A binder for this site on the DUF5615 domain-containing protein from Lewinellaceae had to cover exposed hydrophobic side chains while accommodating the lysines and arginines around them. The surface was largely helical, with a polar stretch that included a threonine and an aspartate. Everything said here about structures and binding outcomes came from computational prediction, not measurement.

The target sequence was: MKFLVDTQLPFKLAVALRRMGFEASHTTDYKNGHLLDDEKIREIAIENQQVIITKDADFFNAYILFGAPPKVLYLTFGNISNKALLTYFQDHFEAIYDLFDADSEIIELSRAGYADRTLST

The starting binder, a 118-residue nanobody, was: QVQLVESGGGLVQAGGSLRLSCVVSGSTLSGNDMGWYRQAPGKQRELVAAIDTDDDIYYVDSVKGRFTISKDNAKKTVYLQMNSLKPEDTADYFCNLKSDDDPDISVWGQGTQVTVSS

Folding the sequences together gives this model.
Amino acid sequence: MKFLVDTQLPFKLAVALRRMGFEASHTTDYKNGHLLDDEKIREIAIENQQVIITKDADFFNAYILFGAPPKVLYLTFGNISNKALLTYFQDHFEAIYDLFDADSEIIELSRAGYADRTLST
Amino acid sequence: QVQLVESGGGLVQAGGSLRLSCVVSGSTLSGNDMGWYRQAPGKQRELVAAIDTDDDIYYVDSVKGRFTISKDNAKKTVYLQMNSLKPEDTADYFCNLKSDDDPDISVWGQGTQVTVSS
């Protein structure tokens, strides 16, 4: 299972996930990746079978309209330091990974922990 | 304007060594994530090694124990020491600078070719 970290999230998050043993990339791994819009990021994630990690509600809204793929990890912390962000991932990401592996499609991660937001069909 | 210039690539026999350099102008190294990427023909660019703003270091598994990333803040230079080179290390190597504070800042060098003959 592969992950794509959105441009608005720090590069060090993608590096931290790699250090934890997960396959993760950042949009800036691409030449001009910082210029990609949300539609292009979704296209890349679909093509590469990646779960998008984002704080941008547009990816949540696209899931509501079009479903998975792509699967989405949606962050709703508000303003958060990089150190605190990494701590939440260290504490919760293995459990979140297991939910995606068990066919969950969208997970919210917040200061309260994580919640499965997958729509029932 | 921030510019990156790589050097030190070349042709080397398997088991040999090369040292890549990336000189940064128009910025400091501190406050920025620095990375070495590589791209073989027909493949996607991949992260090889990184040193972040906290000096934490990452290596891709295929180069652990063989490659060493380092930096010299005074010279504004990032290095990749590549030892025990293998033919599968053949690629264009690119230096990258990303601002920790500004997601719109991601800068690439022109690349330097590394060719490892068997």
């Amino acid at each position: 299972m592969k992950f794509l970290v959105d441009t608005q999230l720090p590069f060090k998050l993608a590096v931290a996930l790699r250090r934890m043993g997960f396959e993760a990339s950042h949009t800036t791994d691409y030449k001009n990746g910082h210029l990609l819009d949300d539609e292009k990021i979704r296209e890349i994630a679909i093509e590469n079978q990646q779960v998008i990690i984002t704080k941008d509600a547009d990816f949540f809204n696209a899931y509501i309209l079009f479903g998975a793929p792509p699967k989405v990890l949606y962050l709703t912390f508000g303003n958060i330091s990089n150190k605190a962000l990494l701590t939440y991932f260290q504490d919760h990401f293995e459990a979140i990974y297991d939910l995606f592996d068990a066919d969950s499609e969208i997970i919210e991660l917040s200061r309260a922990g994580y919640a499965d937001r997958t729509l029932s069909t | 304007q921030v510019q990156l210039v790589e050097s030190g690539g070349g042709l080397v026999q398997a088991g040999g060594s090369l040292r890549l350099s990336c000189v940064v102008s128009g910025s400091t190294l501190s406050g920025n994530d620095m990375g070495w990427y590589r791209q073989a023909p027909g493949k996607q660019r991949e992260l090889v090694a990184a040193i972040d703003t906290d000096d934490d270091i990452y290596y891709v598994d295929s180069v652990k124990g063989r490659f060493t990333i380092s930096k010299d803040n005074a010279k504004k230079t990032v290095y990749l020491q590549m030892n025990s080179l293998k033919p599968e290390d053949t690629a264009d190597y690119f230096c990258n600078l990303k601002s920790d504070d500004d997601p719109d800042i991601s800068v690439w060098g022109q690349g330097t070719q590394v060719t490892v003959s068997s």

Residues are numbered sequentially along each chain, not by an antibody scheme. In the starting model, the binder's CDR2 lay against target Phe11, Lys12, Val15, Arg18 and Arg19. CDR3 reached target Thr7, Gln8, Phe11, Thr28 and Asn82, and the framework met target Asp29, Tyr30 and Lys31. Each candidate was made from the template, meaning the best design so far, and compared with it.

Thr53Lys replaced a CDR2 threonine that hydrogen-bonded to target Lys12. Once this swap was introduced, the nanobody became a weaker binder in the prediction. Lys53 found no lasting contact, and a new salt bridge from binder Asp52 to target Lys12 did not compensate. The likely cost was the lost hydroxyl, perhaps compounded by placing one positive charge near another.

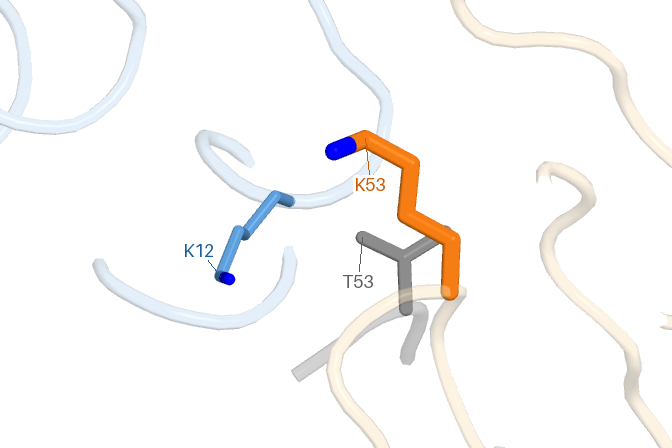
Thr53Lys is shown with target Lys12, with the old side chain in gray, the new one in orange and the target in blue. Here and below, any dashes link polar atoms that lie close in one sampled model; only those that persist from model to model count as bonds in the text.

Ile57Trp enlarged a CDR2 residue that hydrogen-bonded through its backbone to target Arg19. The swap was predicted to leave binding about unchanged, and the template was retained. Trp57 made the same backbone bond, suggesting that the main chain did the work here and the larger side chain added little.

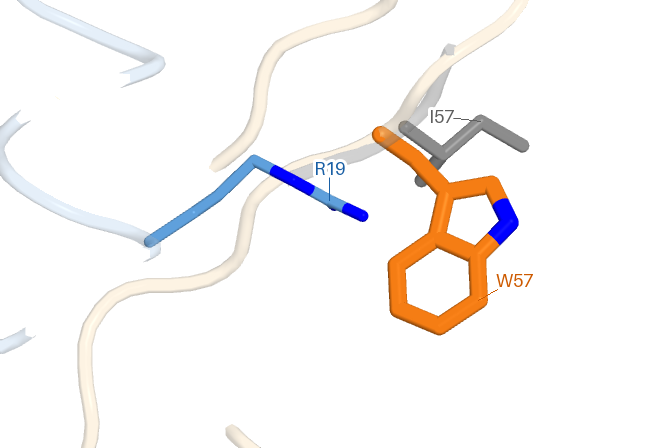
Ile57Trp is shown with target Arg19.

Lys98Trp altered a CDR3 lysine that rested against target Phe11 and Thr28. The variant's modelled grip was far looser than before. It could not be placed reliably on the target, so its contacts were unknown. A rigid indole may have fitted poorly where a flexible, charged chain had been.

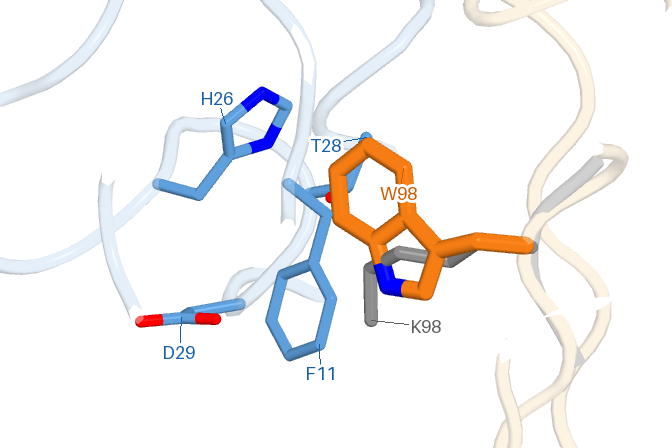
Lys98Trp is laid onto the earlier design's pose, with target Phe11, His26, Thr28 and Asp29.

Asp56Tyr replaced a CDR2 aspartate that only grazed target Arg19. This swap seemed to hurt predicted binding. Tyr56 leaned on Arg19 and the binder shifted, forming salt bridges from its Asp33 to target Lys12 and from its Asp52 to target Arg19. However, binder Leu47 and Ala50 left target Phe11, and binder Gln44 lost its hydrogen bond to target Tyr30. Those losses, or the removal of an acid beside an arginine, may have outweighed the gains.

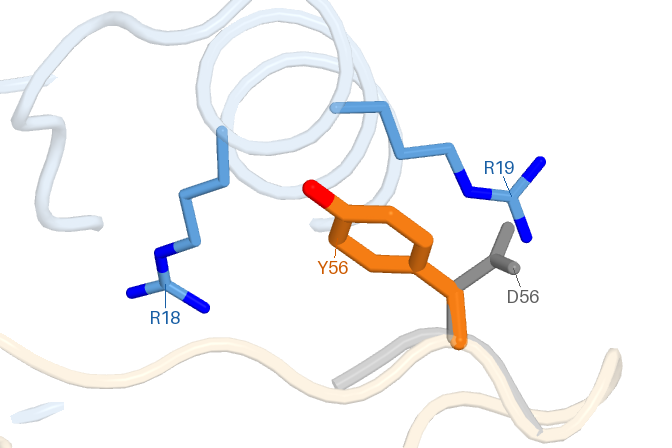
Asp56Tyr is shown with target Arg18 and Arg19, with the old binder laid onto the new pose.

Lys98Ser shortened the CDR3 side chain that lay across target Phe11 and Thr28. Relative to the template, computed affinity was greatly lowered, and no dependable binding arrangement emerged. With both a large and a small replacement faring badly, the position probably needed lysine's reach, its charge or both.

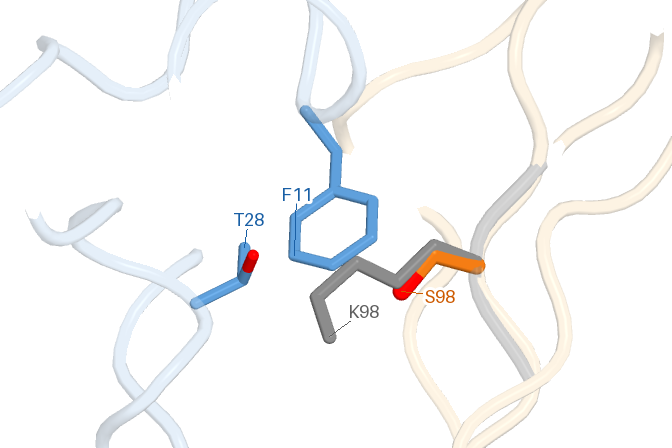
Lys98Ser is laid onto the earlier design's pose, with target Phe11 and Thr28.

Thr53Val put a methyl in place of the hydroxyl on the CDR2 residue bonded to target Lys12. With this swap, the nanobody became a weaker predicted binder. Val53 held no steady contact, and although binder Asp52 gained a salt bridge to Lys12, binder Asp100 lost its hydrogen bond to target Asn82. Because valine nearly matches threonine in shape, the result pointed to the hydroxyl as the useful feature.

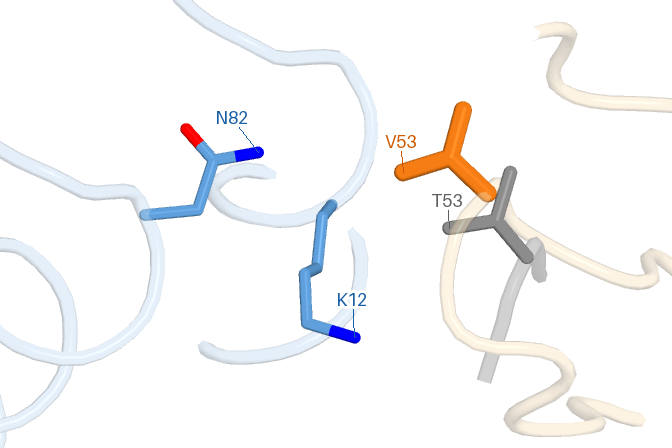
Thr53Val is shown with target Lys12 and Asn82.

Tyr58Trp widened a CDR2 ring that sat against target Val15 and Arg18. In the computational screen, it was predicted to strengthen binding, and this candidate became the template. Trp58 kept both contacts and also reached target Arg19, although binder Asp100 lost its bond to target Asn82. Arginine side chains have hydrocarbon stems, and fuller coverage of these beside the valine plausibly explained the gain.

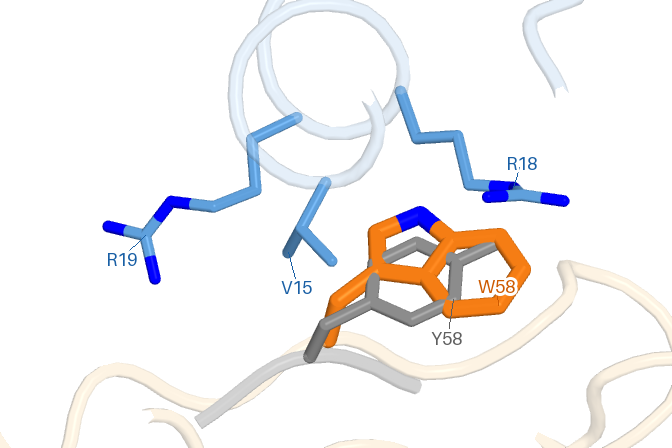
Tyr58Trp is shown with target Val15, Arg18 and Arg19.

Trp58Ile exchanged that new indole, which touched target Val15, Arg18 and Arg19, for a branched aliphatic group. The variant's predicted grip was tighter than before, and Ile58 was carried forward. It touched the same residues, while binder Tyr59 gained a backbone hydrogen bond to target Arg18. Binder Asp52 now met target Val15 and binder Arg45 met target Lys31, though binder Leu47 left target Phe11 and Arg18. The compact side chain may have let CDR2 settle more snugly against the helix.

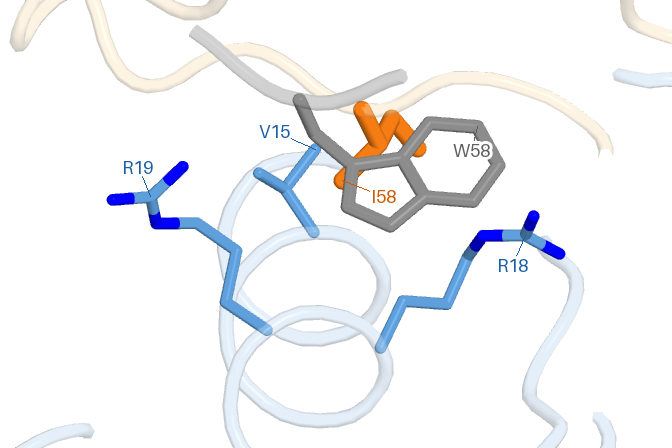
Trp58Ile is shown with target Val15, Arg18 and Arg19.

Asp33Glu lengthened a CDR1 acid that lay against target Phe11. The swap seemed to hurt modelled binding severely, leaving no trustworthy pose to inspect. Since the charge was unchanged, crowding by the extra methylene was a reasonable guess.

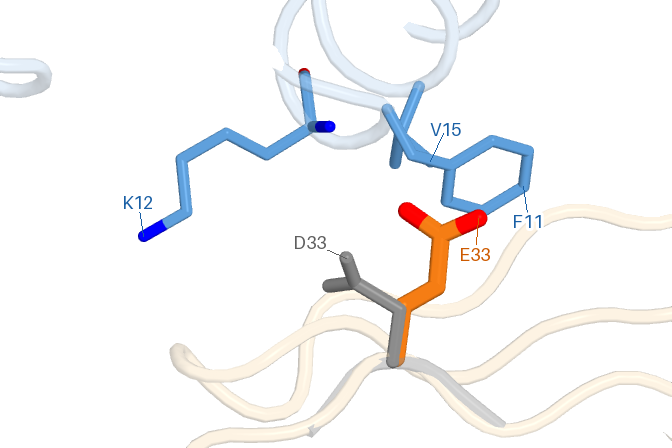
Asp33Glu is laid onto the earlier design's pose, with target Phe11, Lys12 and Val15.

Asp33Gly/Ile57Thr removed that side chain from beside target Phe11 and changed the CDR2 residue whose backbone bonded to target Arg19. Expected affinity was neither clearly raised nor lowered, and the template stayed. Thr57 kept the backbone bond, while Gly33 made no steady contact. Binder Lys98 gained a hydrogen bond to target Thr28 and a salt bridge with target Asp29, but binder Tyr59 lost its bond to target Arg18. The gains and losses may have cancelled.

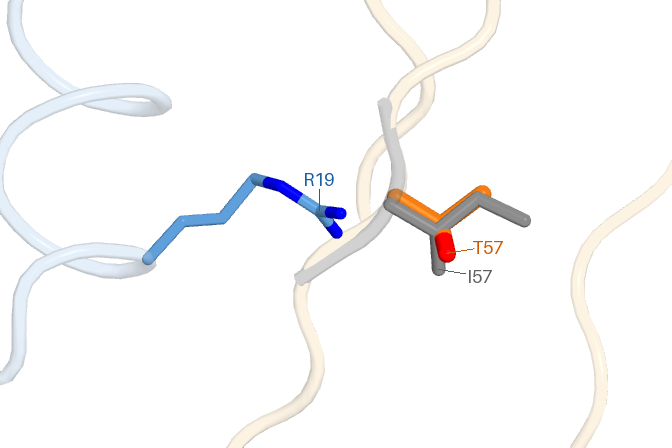
The Ile57Thr swap is shown with target Arg19.

Asp33Gly was then tried alone, again removing the CDR1 side chain that touched target Phe11. Once it was introduced, the nanobody was neither a tighter nor a weaker binder in the model, and the candidate was not adopted. Binder Lys98 again gained its links to target Thr28 and Asp29. Removing the acid may have freed the lysine to engage the target, roughly repaying the lost Phe11 contact.

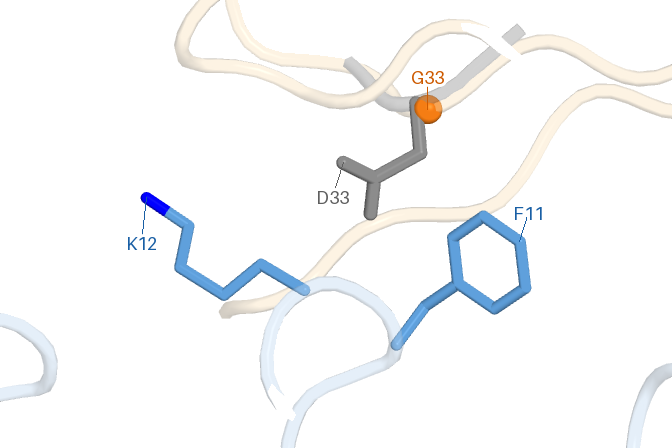
Asp33Gly is shown with target Phe11 and Lys12.

Asp56Tyr/Ile58Val changed two CDR2 residues. In this template, Asp56 lay against target Arg19 and formed a salt bridge with it, while Ile58 covered target Val15, Arg18 and Arg19. The pair was predicted to weaken binding. Tyr56 touched Arg19 without the charge pairing, and Val58 no longer reached Arg18. Binder Lys98 also lost a hydrogen bond to the backbone of target Thr28. Either swap could have been responsible.

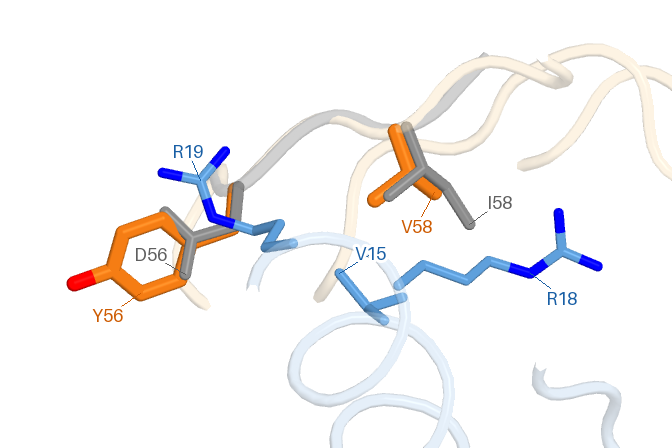
Asp56Tyr/Ile58Val is shown with target Val15, Arg18 and Arg19.

Ile57Pro altered the CDR2 position whose main chain bonded to target Arg19. This variant's computed grip was much looser than the template's. Pro57 only brushed Arg19, and the binder also lost contacts from its Asp52 to target Val15, its Tyr59 to target Arg18 and its Lys98 to the backbone of target Thr28. Proline lacks an amide hydrogen and restricts the backbone, which probably disrupted a geometry that tryptophan and threonine had preserved.

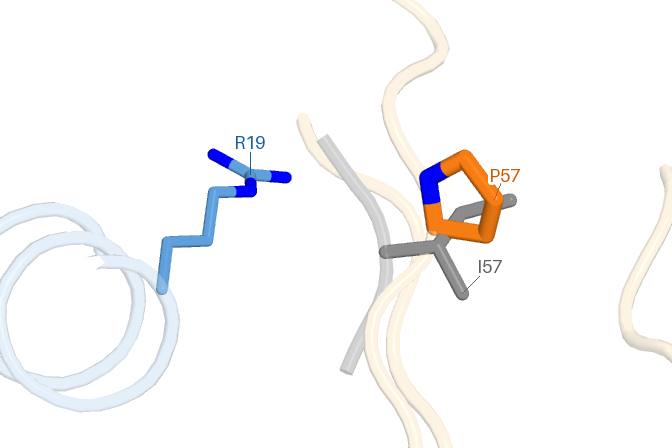
Ile57Pro is shown with target Arg19.

Asp56Leu removed the CDR2 charge paired with target Arg19. It seemed not to matter for predicted binding, and Asp56 was kept. Leu56 still rested on Arg19, so hydrophobic contact may have offset the missing salt bridge. This suggested that tyrosine's earlier trouble here owed more to bulk or shape than to lost charge.

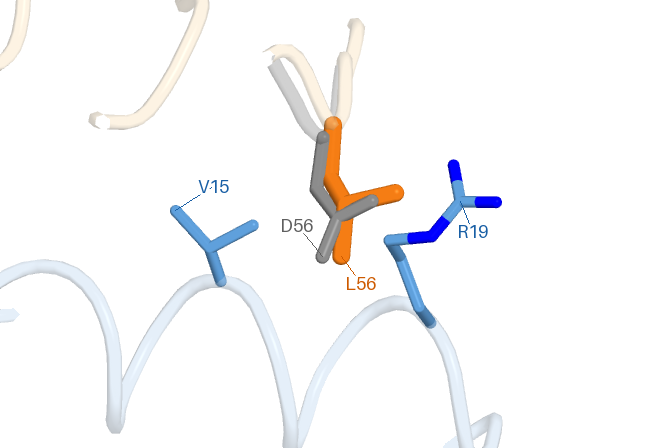
Asp56Leu is shown with target Val15 and Arg19.

Thr53Ser/Ser106Asp changed both the CDR2 partner of target Lys12 and a CDR3 serine lying against target Thr28. Relative to the template, predicted affinity fell sharply, and the complex could not be modelled with confidence. Ser53 retained a hydroxyl but may have positioned it less firmly, while Asp106 may have been costly to bury. The two effects could not be separated.

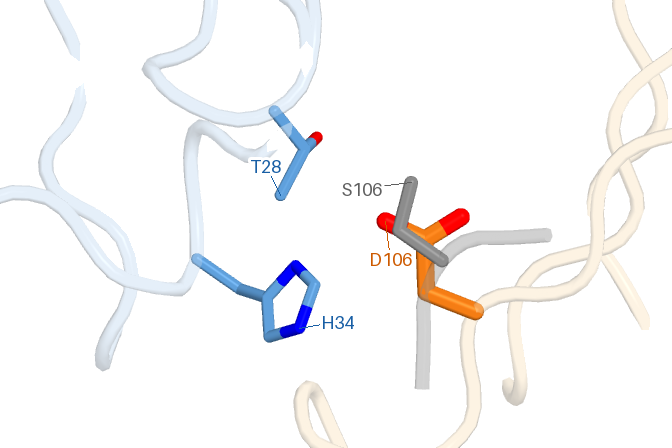
The Ser106Asp swap is shown with target Thr28 and His34.

Tyr59Val/Ser106Gln replaced the CDR2 residue whose backbone bonded to target Arg18, along with the CDR3 serine beside target Thr28. With both introduced, the nanobody became a far weaker predicted binder. Gln106 still touched Thr28, but Val59 had no stable contact. Binder Ile58 left target Arg19, and binder Lys98 lost its bond to the Thr28 backbone. Both loops appeared to have been disturbed, and neither swap could be singled out.

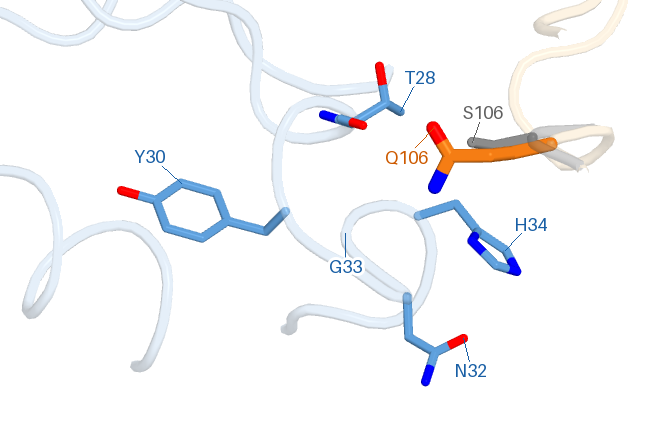
The Ser106Gln swap is shown with target Thr28, Tyr30, Asn32, Gly33 and His34.

Asp33Gly/Asp52Ser removed two acids, one in CDR1 against target Phe11 and one in CDR2 against target Lys12 and Val15. The pair was predicted to strengthen binding, and it entered the template. Gly33 made no steady contact, while Ser52 kept both neighbours. Binder Asp54 gained close contact with target Lys12, and binder Lys98 again linked to target Thr28 and Asp29. Since Asp33Gly alone had been neutral, Ser52 appeared to make the difference, at least alongside glycine. A small, uncharged polar group may have suited the space beside the valine better than a carboxylate.

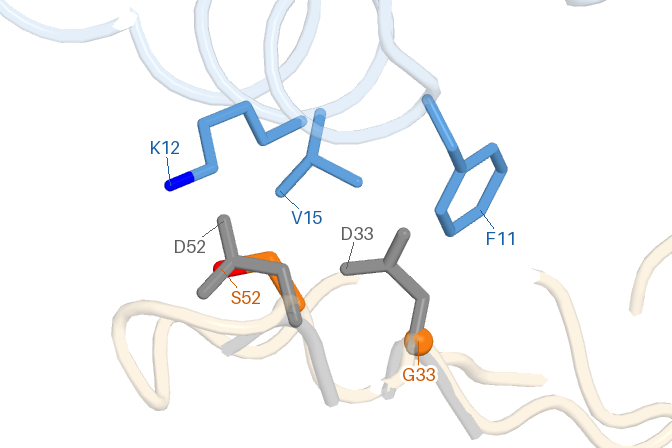
Asp33Gly/Asp52Ser is shown with target Phe11, Lys12 and Val15.

Ser52Ala stripped the hydroxyl from that CDR2 residue beside target Lys12 and Val15. The variant's modelled grip was looser than before, so serine stayed. Ala52 touched the same residues, and the contacts did not explain the decline. The hydroxyl may have helped to hold the loop's shape.

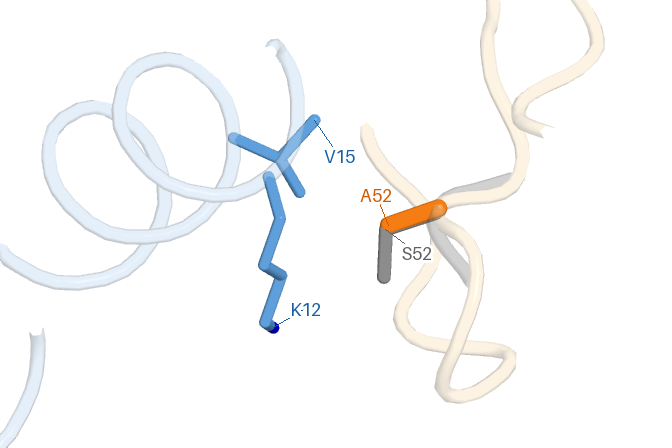
Ser52Ala is shown with target Lys12 and Val15.

The best design overall carried Asp33Gly/Asp52Ser/Tyr58Ile. It was predicted to bind far better than the starting nanobody, and its interface was modelled with confidence.

Its sequence was: QVQLVESGGGLVQAGGSLRLSCVVSGSTLSGNGMGWYRQAPGKQRELVAAISTDDDIIYVDSVKGRFTISKDNAKKTVYLQMNSLKPEDTADYFCNLKSDDDPDISVWGQGTQVTVSS

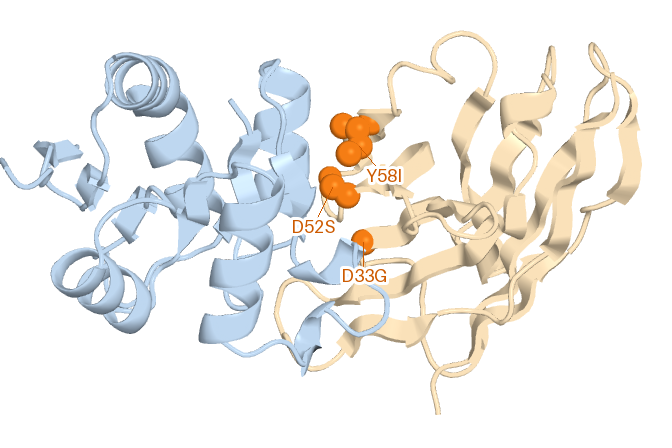
The final complex is shown with the target in pale blue, the binder in pale orange and the side chains that differ from the start as orange spheres.

Taken together, the predictions favored a CDR2 fitted closely to the target helix bearing Lys12, Val15, Arg18 and Arg19. On the binder, that meant a compact, hydrophobic isoleucine at 58, a small polar serine at 52 accompanied by Gly33, and Thr53 hydrogen-bonding to target Lys12 beside the salt bridge from Asp54. Backbone bonds from binder positions 57 and 59 held the arginines. Position 57 tolerated quite different side chains, and 56 accepted aspartate or leucine.

In CDR3, the models favored keeping Lys98, which spanned target Phe11, Thr28 and Asp29. Binder Asp100 paired with target Lys12, and framework Tyr37 and Trp108 met target Asp29, although these three binder residues were never varied. The predictions argued against glutamate at 33, lysine or valine at 53, alanine in place of Ser52, tyrosine at 56, proline at 57, and tryptophan or serine at 98. They also gave reason to preserve binder Tyr59 and Ser106, though that evidence came only from paired swaps.